Client: The target is a PilZ domain-containing protein from Xanthomonadaceae.

Target sequence: MNEEFRRVRRRRVSDPVQVVDTMTDTVIGQLSNLSETGMLLIASAPLVEDALYQLRFSLRDAPHHTSPIEVGAHLLWQDRASMPGQTWTGLRFITMLESEMLQLRQWLDSPGGTYE

Starting minibinder: MTREERERLAERIVDAFERDGEEGVARVLAELGLPRDPKVERFIELLAYGQDEPIPEDERAALRLQRRNAASRFLDHAEETDPRFRDLLRRLRQ

Predicted complex (target, then binder):
Amino acid sequence: MNEEFRRVRRRRVSDPVQVVDTMTDTVIGQLSNLSETGMLLIASAPLVEDALYQLRFSLRDAPHHTSPIEVGAHLLWQDRASMPGQTWTGLRFITMLESEMLQLRQWLDSPGGTYE
Amino acid sequence: MTREERERLAERIVDAFERDGEEGVARVLAELGLPRDPKVERFIELLAYGQDEPIPEDERAALRLQRRNAASRFLDHAEETDPRFRDLLRRLRQ
């Protein structure tokens, strides 16, 4: 039996990328990996379970250039077991402008990625 | 405030946004004792995300859900950070 329930490909984020909660204009964590449909965030404090966040982060698209992406995301799970002051957080993207979706896809497909 | 009260107010905010846009939200928030200070302005801008583009019908429910949950989060944030809002909520529970 061949299962096609495989997750979309997730690319590891090698550069330090801070994630901003646009509602509070504060950094809430560091981006760990991305896919077309979601992100893994390492948050500095627990977030609100099952909440929707509007998040902003910038991805490198040239040696000295980054481009911003804003996304609405649903917090699916979080886990505090790994280290003090760190909360592993999985979010699913809910809303994204088409132009920003294309930017994300381009970044995901750019050469040199490490995939999980 | 209780979770049920917050959800009720969040629905009211989203309904106002859908009916009258940013001005509807501002009116509802003002009635709740939340004037257009920086946190309110950021919240209104957040609700406006995606407003200027046609929304595919199959994404309309997701955007509505996002706005309702954002409103719920905003109310929680306001209660934590705005002493005058906290005082108003306390008086309304008399």

Consultant: All structures here are computer models, and each effect on binding is a prediction from scoring them, not a measurement.

Client: What happens with R73M, in the binder's helix 4?

Consultant: It scores below its parent, the starting design. Binder Arg73 forms a salt bridge with target Asp21 and lies against target Met23 and Tyr53. With methionine, the binder cannot be placed reliably, plausibly because a neutral side chain cannot replace the charge pair. Arginine stays.

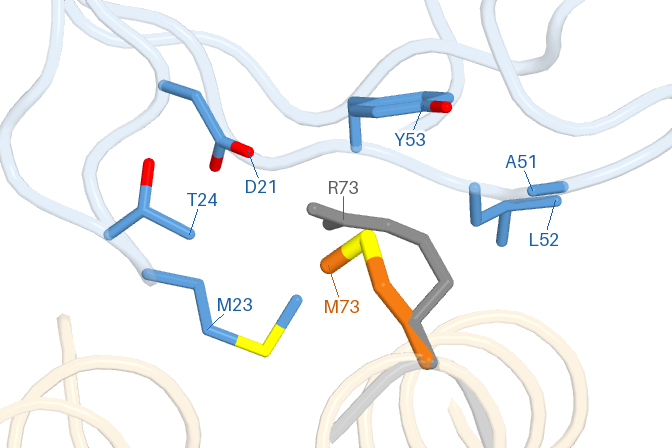
R73M laid onto the parent's pose, with the old side chain gray, the new one orange and target residues, including Asp21, Met23 and Tyr53, blue. Here and below, any dashes link polar atoms that lie close in one sampled model; the text follows the consensus of the predictions, so the two can differ.

Client: And A70S, in the same helix?

Consultant: This candidate comes out far ahead in the prediction. Binder Ala70 only grazes target Met23 and Leu52, whereas serine hydrogen-bonds to the backbone of that leucine. The hydroxyl probably satisfies a backbone group on the target's strand while adding very little bulk. This becomes the parent.

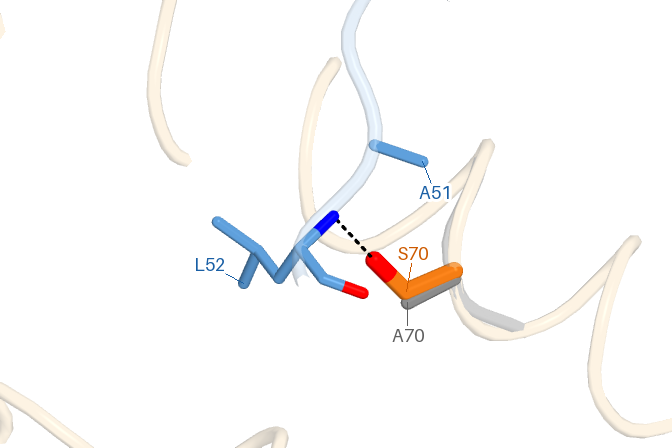
A70S beside target Ala51 and Leu52, with the old binder laid onto the new pose.

Client: How about G50I, in a binder loop, together with H77F in helix 4?

Consultant: The pair scores above the parent. Binder Gly50 has no consistent contact, and isoleucine just brushes target Thr95. At binder position 77, both rings rest against target Thr24, though the less polar phenylalanine may suit its methyl group better. Neither mutation is tested alone, so the credit cannot be assigned. Both carry forward.

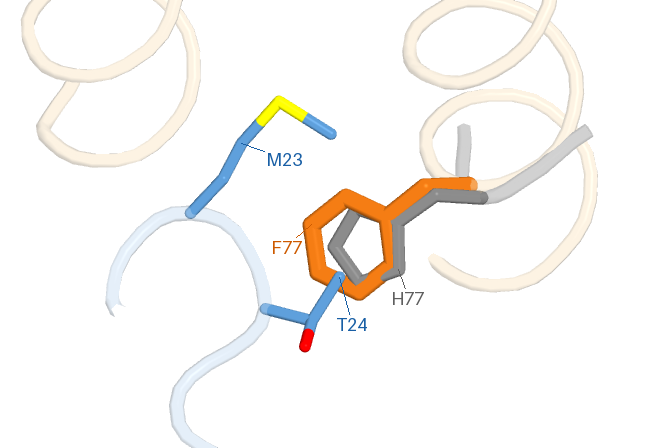
H77F with target Met23 and Thr24.

Client: What does N69K do in helix 4?

Consultant: It comes out about level with the parent. Binder Asn69 hydrogen-bonds to the backbone of target Asp50 and touches target Ala51. Lysine bonds to the backbone of target Glu49 instead and lies along target Val48, Asp50 and Ala51, while binder Gln66 loses contact with that aspartate. The gains and losses seem to cancel, and asparagine stays.

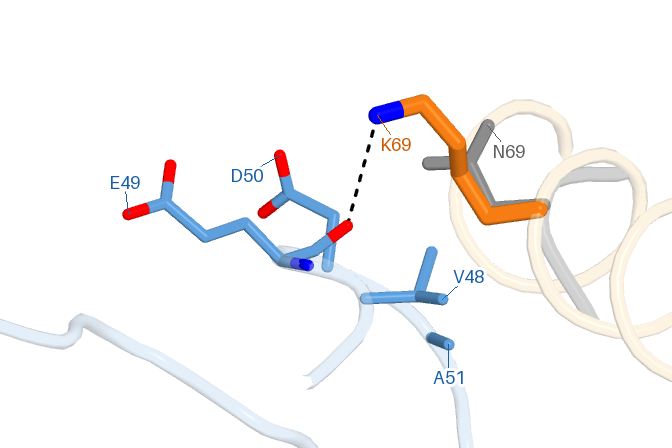
N69K with target Val48, Glu49, Asp50 and Ala51.

Client: Suppose binder position 77 changes again, with F77L?

Consultant: That falls far behind in the prediction. The parent's Phe77 sits against target Thr24, but the leucine candidate has no dependable placement. Both side chains are hydrophobic, so the ring's size or flat shape probably matters. Phenylalanine is kept.

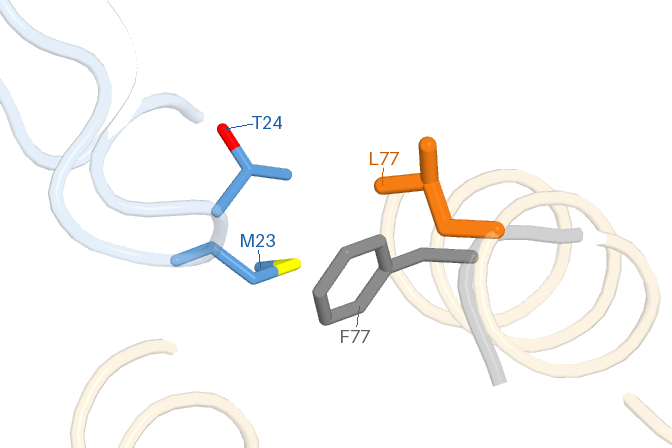
F77L near target Met23 and Thr24.

Client: How does R67S, also in helix 4, fare?

Consultant: It scores far below the parent and is dropped. Binder Arg67 makes only glancing contact with target Leu52, and serine makes none that persists. So small a change does not explain so large a loss. Arginine might support the binder's own helix or charge balance.

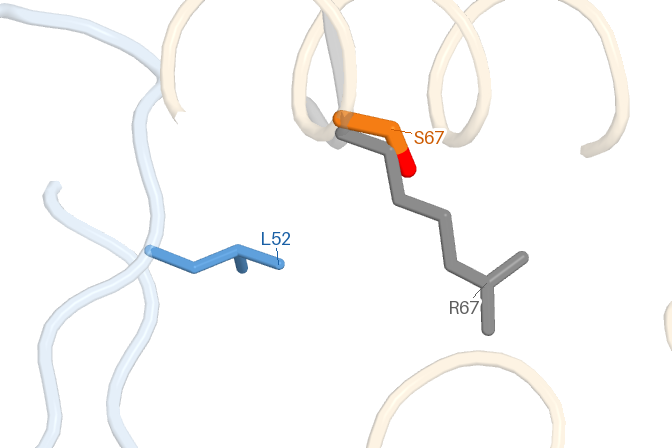
R67S with target Leu52.

Client: What about I50N in the loop with S70K in helix 4?

Consultant: Together they come out far behind, and neither is kept. In the parent, Ile50 brushes target Thr95 and Ser70 bonds to the backbone of target Leu52. The candidate's position on the target is uncertain. A long lysine may not fit where serine does, but the loop mutation could also contribute.

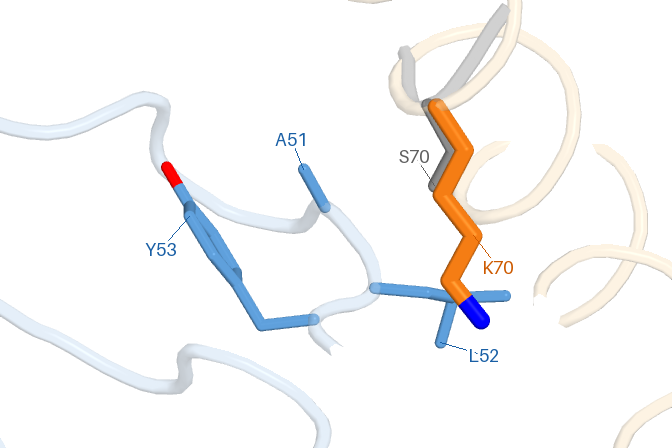
S70K laid onto the parent's pose, beside target Ala51, Leu52 and Tyr53.

Client: Back at binder position 73, what does R73I give?

Consultant: A candidate far below the parent. Here binder Arg73 pairs with target Asp21, hydrogen-bonds to the backbone of target Leu52 and lies against target Met23, Val48 and Tyr53. Isoleucine retains the packing but neither polar interaction, which suggests that the charged tip is what counts. A new hydrogen bond from binder Gln66 to target His74 does not compensate.

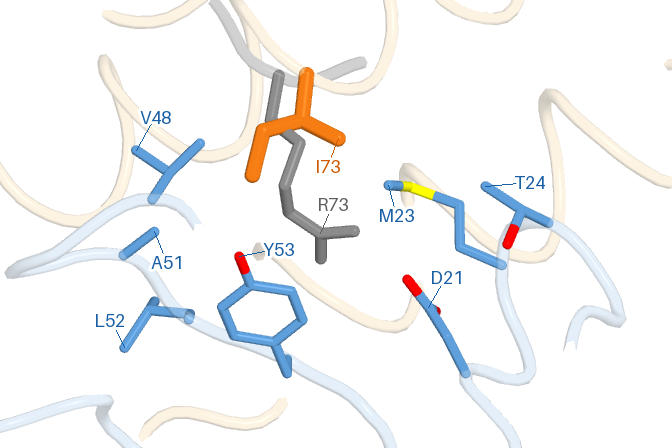
R73I among target Asp21, Met23, Val48, Leu52 and Tyr53.

Client: And R73A?

Consultant: It also lands far behind, so arginine remains. Alanine gives up the salt bridge and backbone bond, and scarcely reaches target Met23 and Val48. Hydrogen bonds appear from binder Gln66 to target His74 and from binder Asn69 to the backbone of target Glu49, but they apparently cannot replace what arginine supplies.

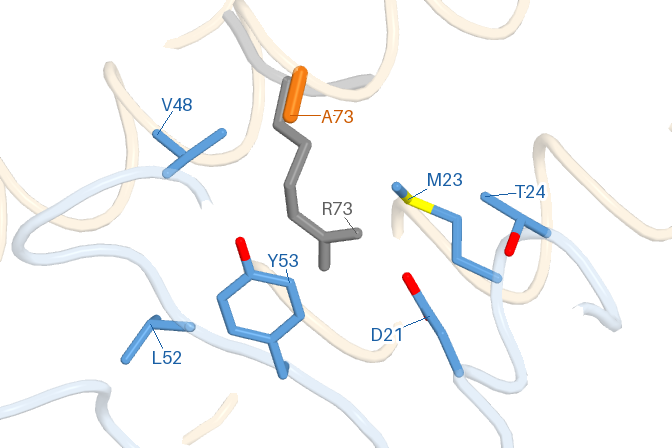
R73A with target Asp21, Met23, Val48, Leu52 and Tyr53.

Client: Where does N69E stand?

Consultant: Below the parent, so it is set aside. Glutamate still touches target Asp50 and Ala51 but loses asparagine's backbone hydrogen bond, and binder Gln66 loses its contact with that aspartate. A carboxylate cannot donate a hydrogen bond, and its charge is probably unwelcome beside target Glu49 and Asp50.

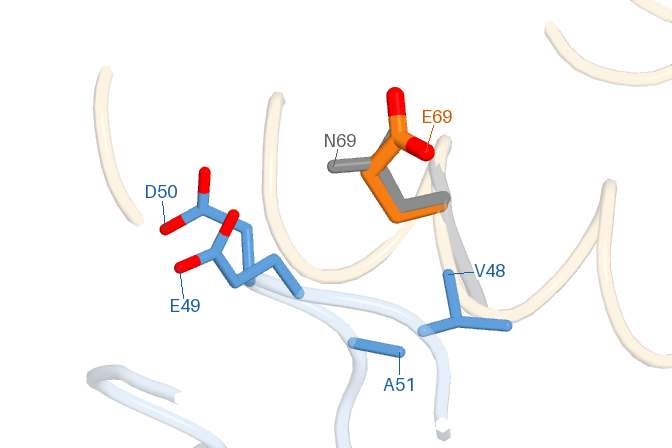
N69E beside target Val48, Glu49, Asp50 and Ala51.

Client: What about Q66H, a turn earlier in that helix?

Consultant: The prediction puts it far behind. Histidine meets target Asp50, Leu52 and His74, just as glutamine does. Elsewhere, binder Leu65 gains contact with target Asp50, while binder Phe43 loses target Met23. The rigid ring may shift how the helices sit, though the local contacts do not explain the drop. Glutamine stays.

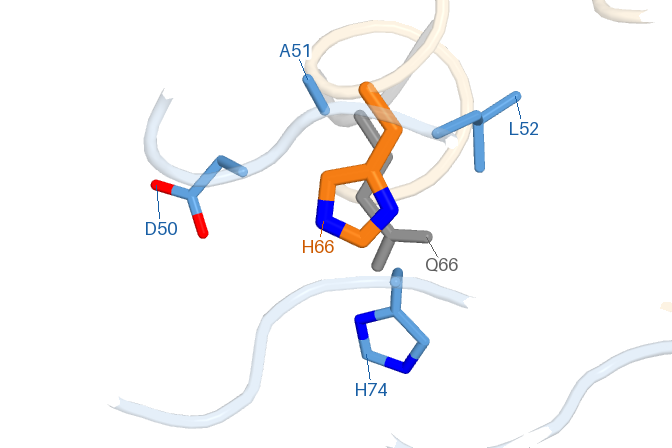
Q66H with target Asp50, Ala51, Leu52 and His74.

Client: What about Y49N, in the loop after helix 3?

Consultant: It comes out ahead in the prediction. Binder Tyr49 leans on target Gln54 and Thr95, whereas asparagine hydrogen-bonds to that glutamine. Amides can both donate and accept hydrogen bonds, and this polar patch seems to prefer such a partner to a bulky ring. The candidate is the new parent.

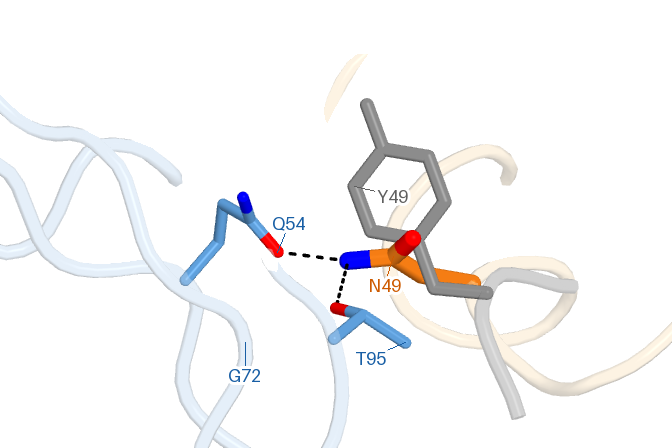
Y49N with target Gln54, Gly72 and Thr95.

Client: How does S70N compare with that parent?

Consultant: It scores far below. Binder Ser70 bonds to the backbone of target Leu52, and with asparagine no trustworthy arrangement of the complex emerges. Asparagine can also form hydrogen bonds, so limited room is the likely problem, consistent with the candidate that carries lysine here. Serine is retained.

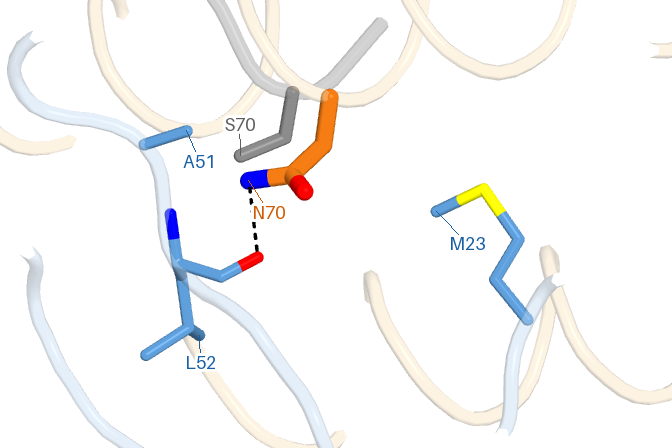
S70N near target Met23, Ala51 and Leu52.

Client: And F74W, one turn further along helix 4?

Consultant: That one comes out behind. Binder Phe74 and its tryptophan replacement both press against target Met23, but binder Phe43 loses its contact with the same methionine. The larger ring may disturb the hydrophobic cluster around it. The parent keeps phenylalanine.

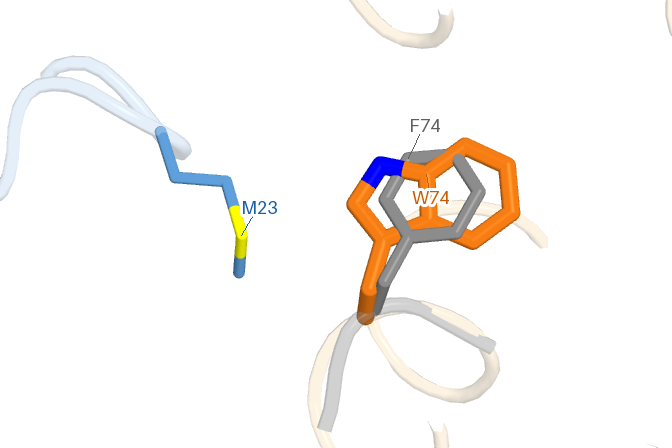
F74W with target Met23.

Client: What does an aromatic ring do at binder position 73, with R73F?

Consultant: The candidate scores far below the parent and is discarded. Its placement is too uncertain to describe new contacts. Phenylalanine offers hydrophobic surface, but its side chain can neither pair with target Asp21 nor bond to the backbone of target Leu52. That probably matters, since every replacement tried for this arginine shares the limitation.

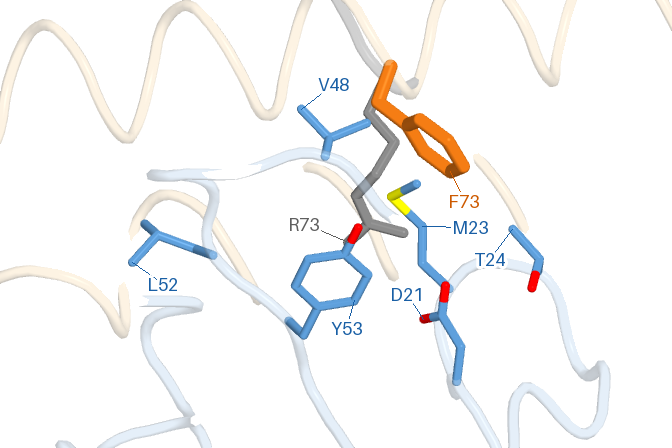
R73F laid onto the parent's pose, among target Asp21, Met23, Val48, Leu52 and Tyr53.

Client: How does Q66L turn out?

Consultant: It trails the parent in the prediction and is not kept. Leucine preserves glutamine's contacts with target Asp50, Leu52 and His74 and adds target Ala51, so touching more is not enough. With the histidine result, this suggests that a flexible amide suits this partly polar surface.

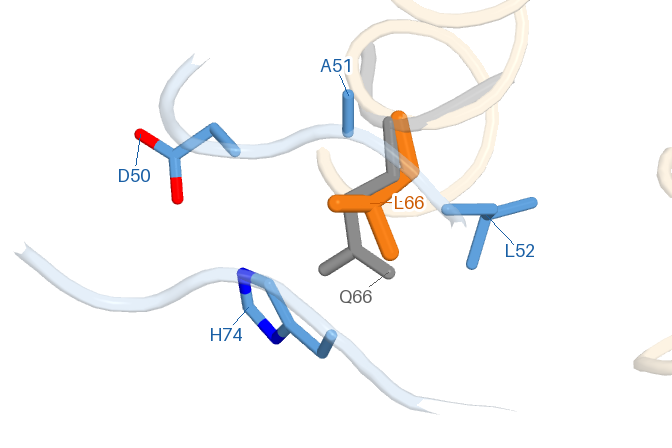
Q66L beside target Asp50, Ala51, Leu52 and His74.

Client: What happens in helix 3 with L46A?

Consultant: It comes out far behind. Binder Leu46 lies across the target strand at Leu52, Tyr53 and Gln54, and with alanine the model finds no convincing way to seat the binder. A methyl group is presumably too short to cover that surface. Leucine stays.

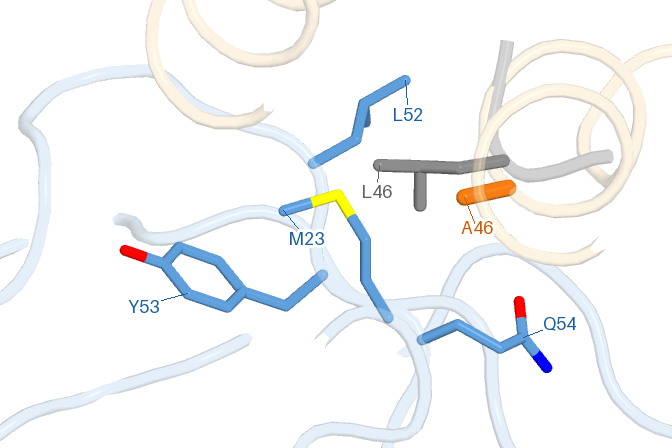
L46A with target Met23, Leu52, Tyr53 and Gln54.

Client: And N49A, in the binder loop?

Consultant: This scores far below the parent. The hydrogen bond from binder Asn49 to target Gln54 disappears, leaving only faint contact with target Gln54 and Thr95. Asparagine is kept, and its advantage over tyrosine probably comes from that bond and not simply from being smaller.

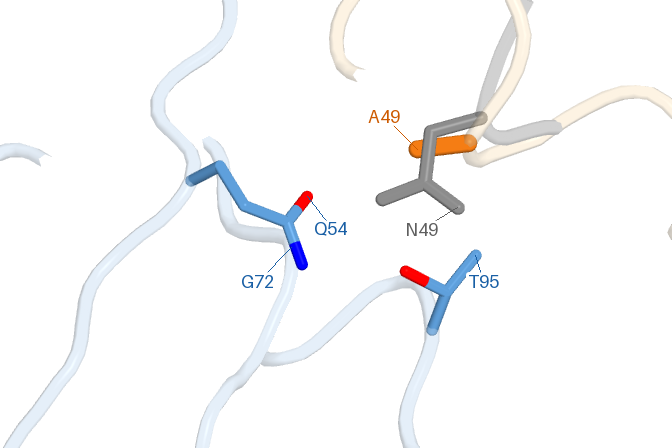
N49A near target Gln54, Gly72 and Thr95.

Client: What about R67N and N69R together, in helix 4?

Consultant: The combination comes out behind, and neither carries forward. Binder Asn67 skims target Leu52, much as arginine does. Binder Arg69 trades the backbone bond to target Asp50 for one to target Glu49, and lies along target Val48, Asp50 and Ala51. Lysine does likewise and scores level, which casts suspicion on R67N, but this candidate cannot separate the effects.

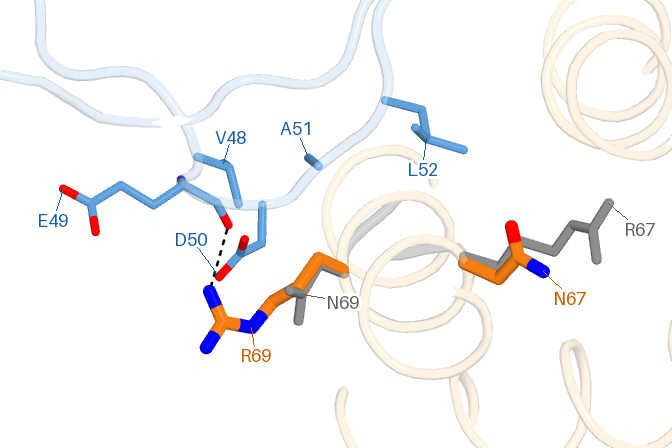
R67N and N69R with target Val48, Glu49, Asp50, Ala51 and Leu52.

Client: Which design is best overall?

Consultant: The one carrying Y49N, G50I, A70S and H77F. It scores far above the starting design, and its interface is predicted with confidence.

Final sequence: MTREERERLAERIVDAFERDGEEGVARVLAELGLPRDPKVERFIELLANIQDEPIPEDERAALRLQRRNSASRFLDFAEETDPRFRDLLRRLRQ

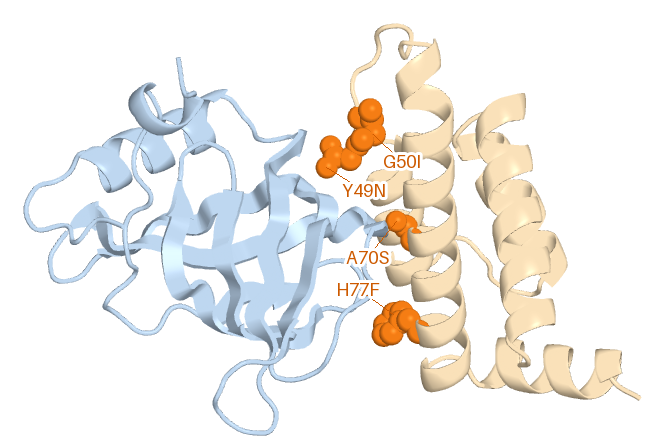
The final complex, with the target pale blue, the binder pale orange and the side chains that differ from the start as orange spheres.

Client: What does this target want from a binder?

Consultant: The predictions favor well-placed polar groups along the target strand from Asp50 to Gln54, with hydrophobic packing alongside. On the binder, that means arginine at 73 to pair with target Asp21, a small serine at 70 to reach the backbone of target Leu52, and asparagine at 49 to bond with target Gln54. Glutamine is preferred at binder position 66, while 69 accepts asparagine or lysine.

For packing, they favor binder Leu46 across that strand, Phe74 against target Met23 and Phe77 against target Thr24. Binder Arg42 bonds to the backbone of target Thr22 and Met23, and binder Phe43 touches that methionine, though neither is varied. Binder Ile50 meets target Ile94 in the final model, but its separate value is unknown.

The predictions argue against removing the binder's arginine at 73 or 67, going larger than serine at 70 or phenylalanine at 74, trimming 46 or 49 to alanine, swapping the ring at 77 for leucine, or placing a negative charge at 69, beside the target's acidic Glu49 and Asp50.